# Tuning a nanobody against the UPF0102 protein Daro_0503

The surface this nanobody covers on Daro_0503, a bacterial UPF0102 protein, is built around a helix that mixes greasy and polar side chains. The helix runs into a loop and then a short strand, with further loops alongside.

Target sequence: MQVKANDTTTARGREAEDRAARHLERGGLRVVERNFRIRGGEIDLICRDGKGLVFVEVRQRSRSDFGGAGASITAGKRRRIVLAAQHYLLGKPDCDCRFDCVLIDGEQLEWIKHAFSADD

Starting nanobody: QVQLQESGGGLVQPGGSLRLSCAASGRTDGITGMSWFRQAPGKEREFVAVALKIGDALFYADSVQGRFTVSRDDAKNTVYLQMNSLKPEDTAVYYCAILVLLSPSRRRNYWGQGTQVTVSA

The predicted pose of the binder on its target:
């Protein structure tokens, strides 16, 4: 049975996010927001690590991704994530924050802590 | 520490205009966003507008889009809010807030004291 095209894309992305979210929670984080979007930016998962915030990009390697380059987050994508994070932080209490990445390659999952900095 | 000085509030009739300003002084290194929030009596403080340094990005709450314009003067560490076509529902205390990145992993919001804006016939 075929879902709508948007629902199909969301279903693949939701599955990867669900796997990432479960892995992150087993690792001690608490997911507090998913798919945070603003004009010009987005963040797949926002988590708490105690009092700190962790902004997580979930990447799923596809057949079109050749080799190890699939782990790289482009400068443009990093800027979009940082923009969204700064917007999210407006008006919030002080806290530490970092940017992590979860790479999913078939059944393999790698959680990369401190994948990049806001200064990159 | 950062000190914020707000000005420009007042009483205005519906349809009128006001211009708010907020100057930041002290340790202003690392300012990444300068924003406006407002709080009406009996309501929670709400986001109004922000000028973020990254991408020179400007964002507005839906309720003010098209009527308010935020801008910043980096040389003066000052943010402005031009408020046009004011409505009674814009009545609130307006707060300046700035987001400062103290390090790659640490950030802090600093708040002004607020300036009253009253829109009534």
């Amino acid at each position: 049975m075929q879902v709508k095209a948007n629902d199909t894309t969301t279903a693949r992305g939701r599955e990867a996010e669900d796997r990432a979210a479960r892995h992150l929670e087993r690792g001690g984080l608490r997911v507090v927001e998913r798919n945070f979007r603003i004009r010009g930016g987005e963040i797949d998962l926002i988590c708490r690590d105690g009092k700190g915030l962790v902004f997580v990009e979930v990447r799923q390697r596809s057949r079109s991704d050749f080799g190890g380059a699939g782990a790289s987050i482009t400068a443009g994508k990093r800027r979009r994530i940082v923009l969204a994070a700064q917007h999210y932080l407006l008006g919030k209490p002080d806290c530490d924050c970092r940017f992590d990445c979860v790479l999913i390659d078939g059944e393999q999952l790698e959680w990369i802590k401190h994948a990049f900095s806001a200064d990159d | 520490q950062v000190q914020l000085q707000e000005s420009g509030g007042g009483l205005v009739q519906p349809g009128g205009s006001l211009r708010l300003s907020c100057a930041a002084s002290g340790r202003t290194d690392g300012i990444t966003g300068m924003s406006w929030f407002r709080q009406a009596p009996g309501k929670e403080r709400e986001f109004v507008a922000v000028a973020l340094k990254i991408g020179d990005a400007l964002f507005y709450a839906d309720s003010v889009q098209g009527r308010f314009t935020v801008s910043r003067d980096d040389a003066k560490n000052t943010v402005y809010l031009q408020m046009n076509s004011l409505k009674p529902e814009d009545t609130a205390v307006y707060y300046c807030a700035i987001l400062v990145l103290l390090s790659p992993s640490r950030r802090r919001n600093y708040w002004g004291q607020g300036t009253q804006v009253t829109v009534s016939a």

Every structure and binding outcome here comes from computation, and none has been measured. Residues are numbered sequentially along each chain, not by an antibody scheme.

At the start, the binder's CDR2 lies against the target helix around L83 and H87, and its framework covers target L90 and G91. CDR3 follows the target from Q86 to C97. Each round mutates the current lead, the best design so far, and is compared with it.

## Round 1: N109E

Where N109E is made, the binder's predicted affinity falls steeply. N109, in CDR3, hydrogen-bonds to the backbone of target L89, G91 and K92, at the end of the helix. With glutamate, no reliable complex emerges. Asparagine can donate hydrogen bonds and a charged glutamate cannot, so the new side chain may be repelled by backbone carbonyls. N109 stays.

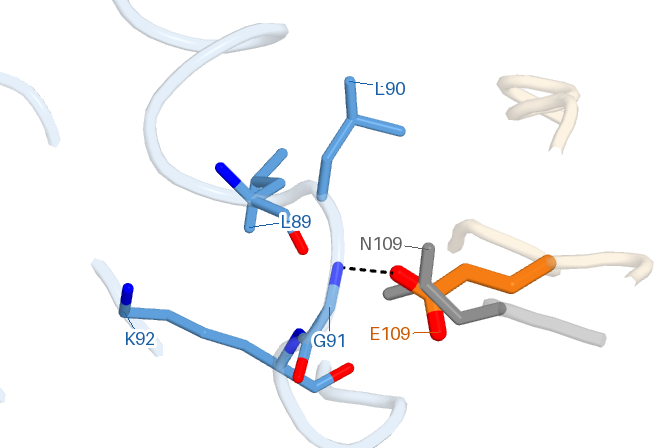
N109E beside target L89, L90, G91 and K92, with the old side chain in gray, the new one in orange and target residues in blue. Throughout, dashed lines are the polar contacts of just the one model drawn; the text counts only contacts that most of the models share.

## Round 2: L99Y+L101F

Against the target, L99Y+L101F is predicted to make for a worse binder. In CDR3, L99 rests on target Q86, L89 and L90. Tyrosine gives up Q86 but hydrogen-bonds to the backbone of L89, L90 and G91. F101 reaches target Q86, L89 and A118, where leucine had no stable contact.

Meanwhile, binder N109 loses its bonds to L89 and G91, and binder R108 its salt bridge to target D94. The new contacts may simply displace better ones, though neither mutation can be blamed alone. Both are dropped.

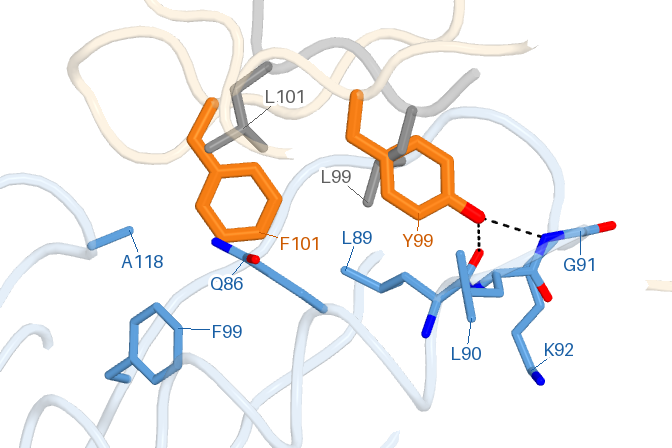
L99Y+L101F with target Q86, L89, L90, G91 and A118.

## Round 3: F59W

With F59W, the complex is expected to form far less readily. F59, in CDR2, sits between target I38 and R39 on one side and the helix residues L83 and H87 on the other. The tryptophan variant cannot be placed with confidence, perhaps because its larger ring overfills this space. The lead keeps F59.

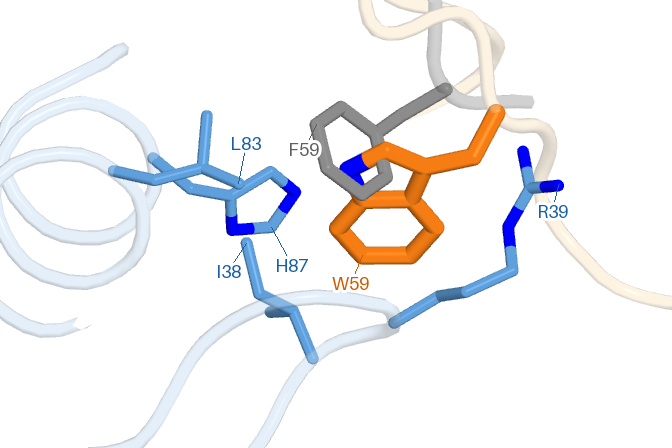
F59W among target I38, R39, L83 and H87.

## Round 4: L52F+S105R

The L52F+S105R form is predicted to grip the target much more tightly. In CDR2, L52 only grazes target L83, Q86, H87 and L90, whereas phenylalanine lies against them all. Binder A57 also meets L83, while binder L99 loses touch with L90.

In CDR3, R105 preserves the serine's backbone hydrogen bond with target C97, although it brings a positive charge near target R98. The fuller packing at 52 is the more visible change, but this round cannot divide the credit. The double mutant becomes the current lead.

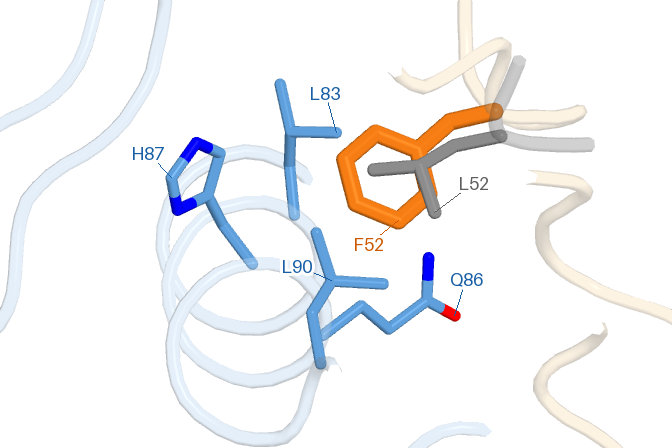
L52F against target L83, Q86, H87 and L90.

## Round 5: R108L

R108L is computed to be about neutral for binding. Leucine still touches target D94 but cannot form arginine's salt bridge, and neighboring binder R107 gains a backbone hydrogen bond with target C95. Either that offsets the loss or the salt bridge is worth little. R108 stays.

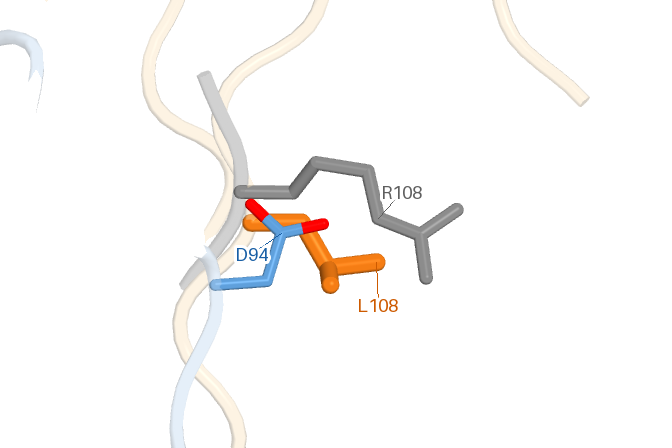
R108L next to target D94.

## Round 6: F59L+R108N

Where F59L+R108N is made, predicted affinity drops. L59 retains target I38 and R39 but no longer reaches L83 or H87, and binder L58 loses its backbone hydrogen bond to R39. N108 replaces the salt bridge to target D94 with a hydrogen bond. CDR3 picks up contacts with target L90 and C95, evidently too little to compensate. Since leucine is tolerated at 108, suspicion falls on position 59, but the pairing leaves this unproven. Neither mutation is kept.

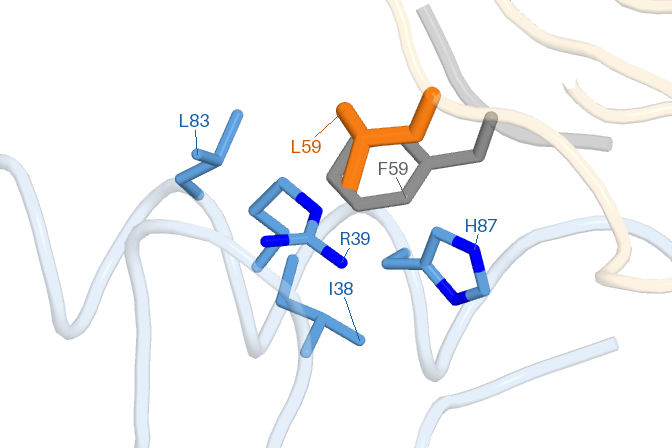
F59L with target I38, R39, L83 and H87.

## Round 7: G55F

G55F makes for a better binder in the predictions. Glycine at this CDR2 position has no lasting contact with the target. Phenylalanine covers target R79, R80 and L83, further along the helix, and the backbone bond between binder R107 and target C95 appears again. An aromatic ring can lie against both leucine and the long stems of arginines, so the added packing plausibly explains the gain. F55 joins the current lead.

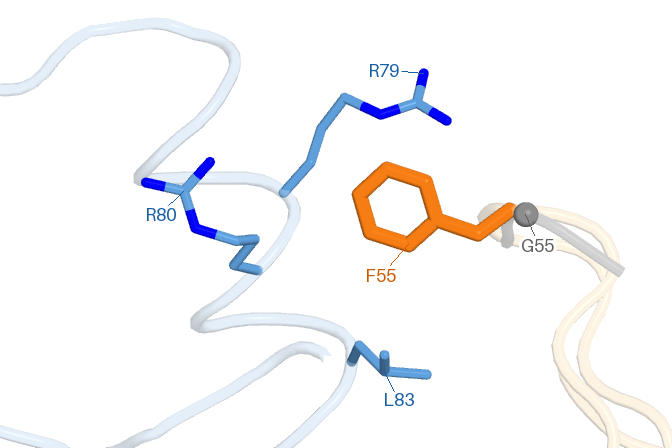
G55F against target R79, R80 and L83.

## Round 8: R107Y

Upon R107Y, the modelled complex forms more readily. In CDR3, R107 touches target L89 and C97 and pairs its backbone with C95. Tyrosine keeps all this and also packs against and hydrogen-bonds to target Q86, which binder T32 now meets too. A ring tipped with a hydroxyl seems well matched to a patch that is partly greasy and partly polar. Y107 is carried forward.

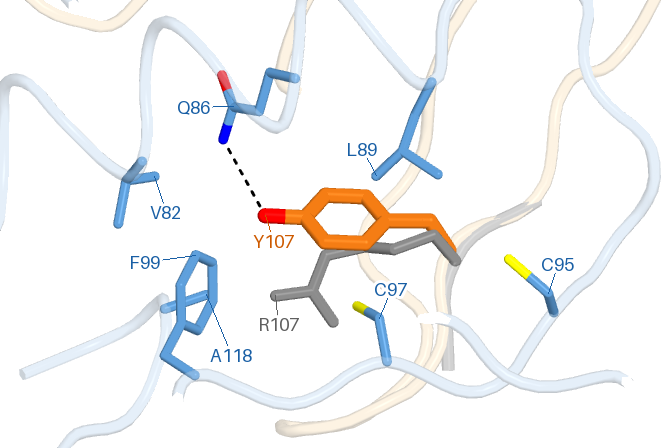
R107Y among target Q86, L89, C95 and C97.

## Round 9: S35R+L99I

The S35R+L99I form is expected to hold the target far less tightly. S35, in CDR1, just brushes target L90, while binder L99 lies on Q86, L89 and L90. The double mutant yields no trustworthy arrangement. Arginine may force bulk and charge into a tight, greasy spot, or isoleucine's branching may spoil the fit, and the two effects cannot be separated. The lead is unchanged.

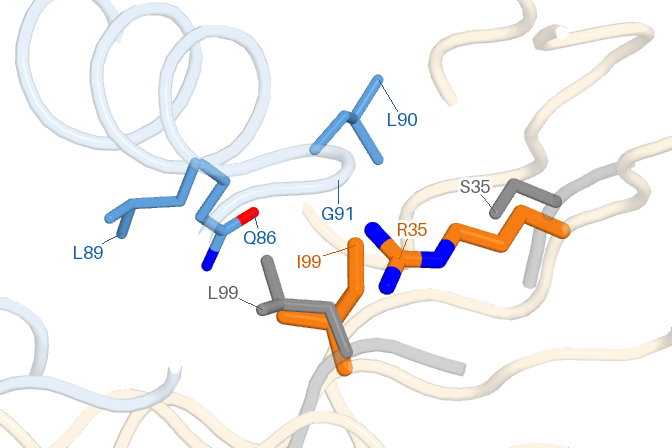
S35R+L99I near target Q86, L89, L90 and G91.

## Round 10: F52L

F52L, which restores the original leucine, is roughly neutral for predicted binding. L52 touches only target Q86, giving up L83, H87 and L90, and binder A57 parts from L83.

This changes how round 4 reads. S105R may have supplied much of that gain, though its contacts do not show why, or F55 and Y107 may since have made the ring at 52 dispensable. With nothing gained by reverting, F52 stays.

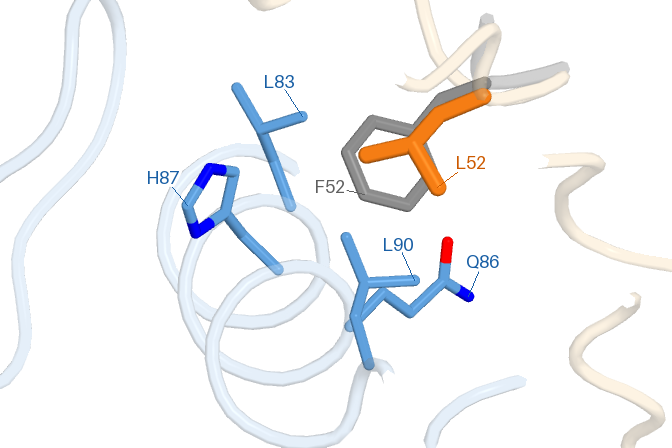
F52L with target L83, Q86, H87 and L90.

## Round 11: F55Y

Where F55Y is made, computed affinity is essentially preserved. Tyrosine covers target R79, R80 and L83 just as phenylalanine does, although binder I54 loses contact with R79. The hydroxyl finds no hydrogen-bond partner on the target, suggesting that the ring does the work. F55 remains.

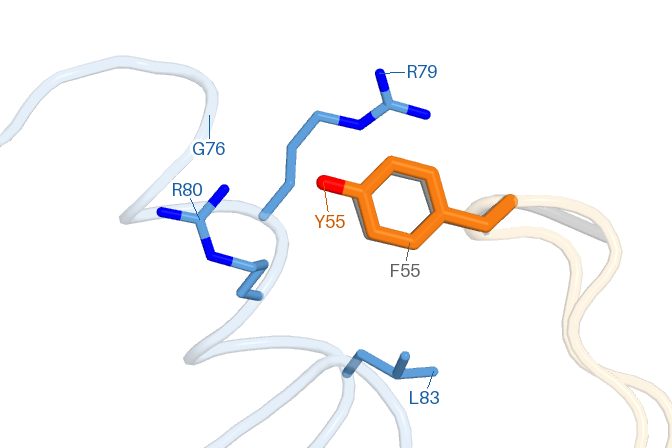
F55Y against target R79, R80 and L83.

## Round 12: T32I

Against the target, T32I makes for a virtually unchanged binder in the model. Both side chains touch target Q86 from CDR1, but with isoleucine, binder Y107 loses its packing and hydrogen bond there. That this costs so little hints that Y107's advantage does not rest on Q86 alone. T32 is retained.

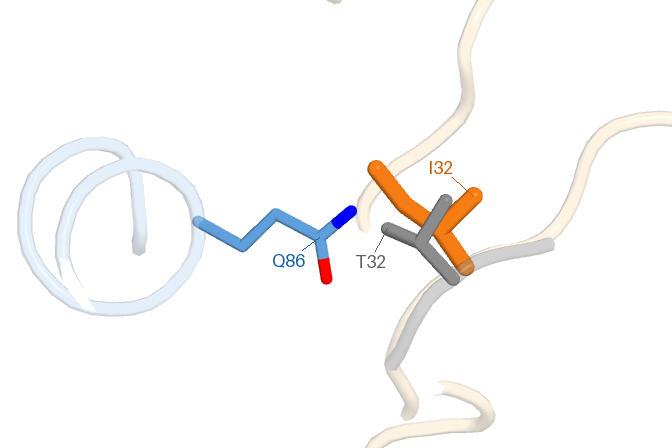
T32I beside target Q86.

## Round 13: I54V

Upon I54V, the complex is predicted to form about as readily. The shorter CDR2 side chain keeps target R79 and L83 and lets go of V82, a contact that appears to matter little. The lead keeps I54.

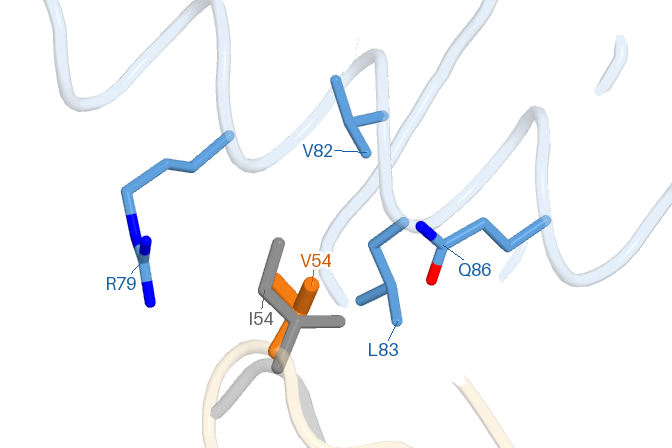
I54V with target R79, V82 and L83.

## Round 14: R106K

The R106K form is expected to grip the target about as tightly. Lysine at this CDR3 position makes the same salt bridge to target D96 as arginine, so either positive side chain seems to serve. R106 stays.

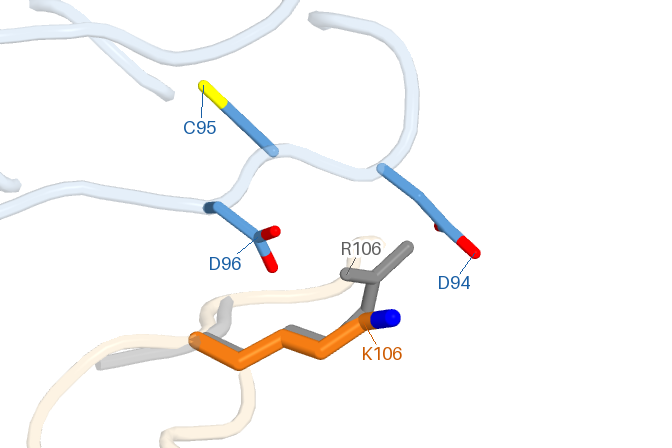
R106K alongside target D94, C95 and D96.

## Round 15: F59V

F59V is close to neutral for predicted binding. Valine touches only target H87, losing I38, R39 and L83, and binder L58 loses its bond to R39. The contacts do not explain why so much can go. The result weakens the case against a smaller residue at 59 in round 6, although the lead has since gained other contacts. F59 stays.

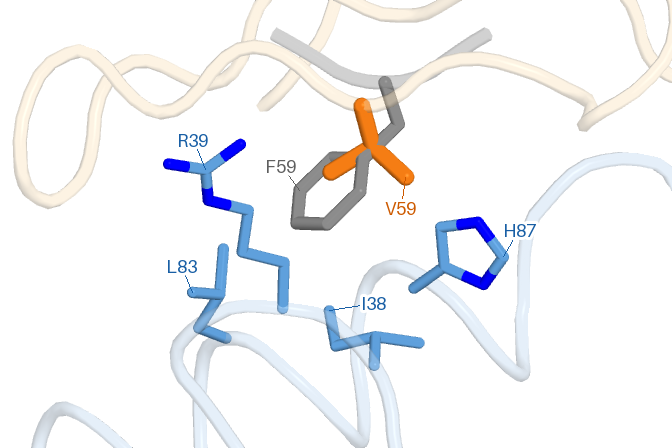
F59V among target I38, R39, L83 and H87.

## What this target wants from a binder

The best design is the lead from round 8, carrying L52F+G55F+S105R+R107Y. It is predicted to bind far better than the starting nanobody, with a confidently modelled interface.

Final sequence: QVQLQESGGGLVQPGGSLRLSCAASGRTDGITGMSWFRQAPGKEREFVAVAFKIFDALFYADSVQGRFTVSRDDAKNTVYLQMNSLKPEDTAVYYCAILVLLSPRRYRNYWGQGTQVTVSA

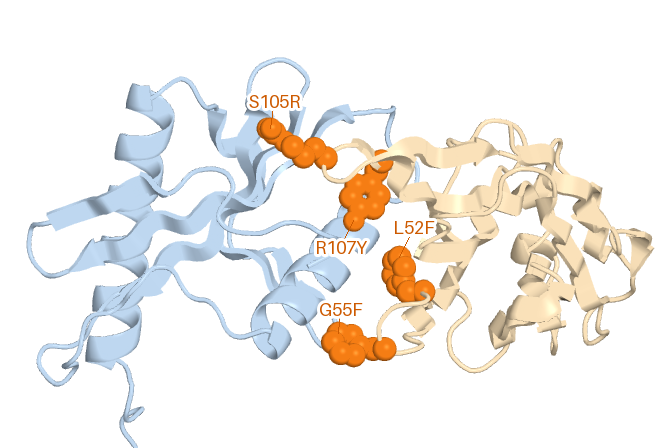
The whole final complex, with the target in pale blue, the binder in pale orange and the side chains that differ from the start as orange spheres.

The predictions favor aromatic cover along the target helix. The clearest cases are phenylalanine or tyrosine at binder 55, over target R79, R80 and L83, and tyrosine at binder 107, between Q86, L89 and C97. F52 and R105 are favored as a pair, although leucine serves at 52 in the mature design. R105 ends up touching target H114.

At the end of the helix, the predictions favor keeping the original fit. Binder F37, F47, V50, L99 and W111 cover target L90 and G91 between them, and N109 bonds to the nearby backbone. Further on, CDR3 pairs its backbone with target C95 and C97, and arginine or lysine at 106 meets D96. Binder positions 32, 54 and 108 tolerate some change, and 59 accepts valine in the mature design.

The changes to avoid, by these predictions, are glutamate at 109, tryptophan at 59, and the combinations S35R+L99I, L99Y+L101F and F59L+R108N. The favored route extends the interface over uncovered target surface while leaving its closely fitted center undisturbed.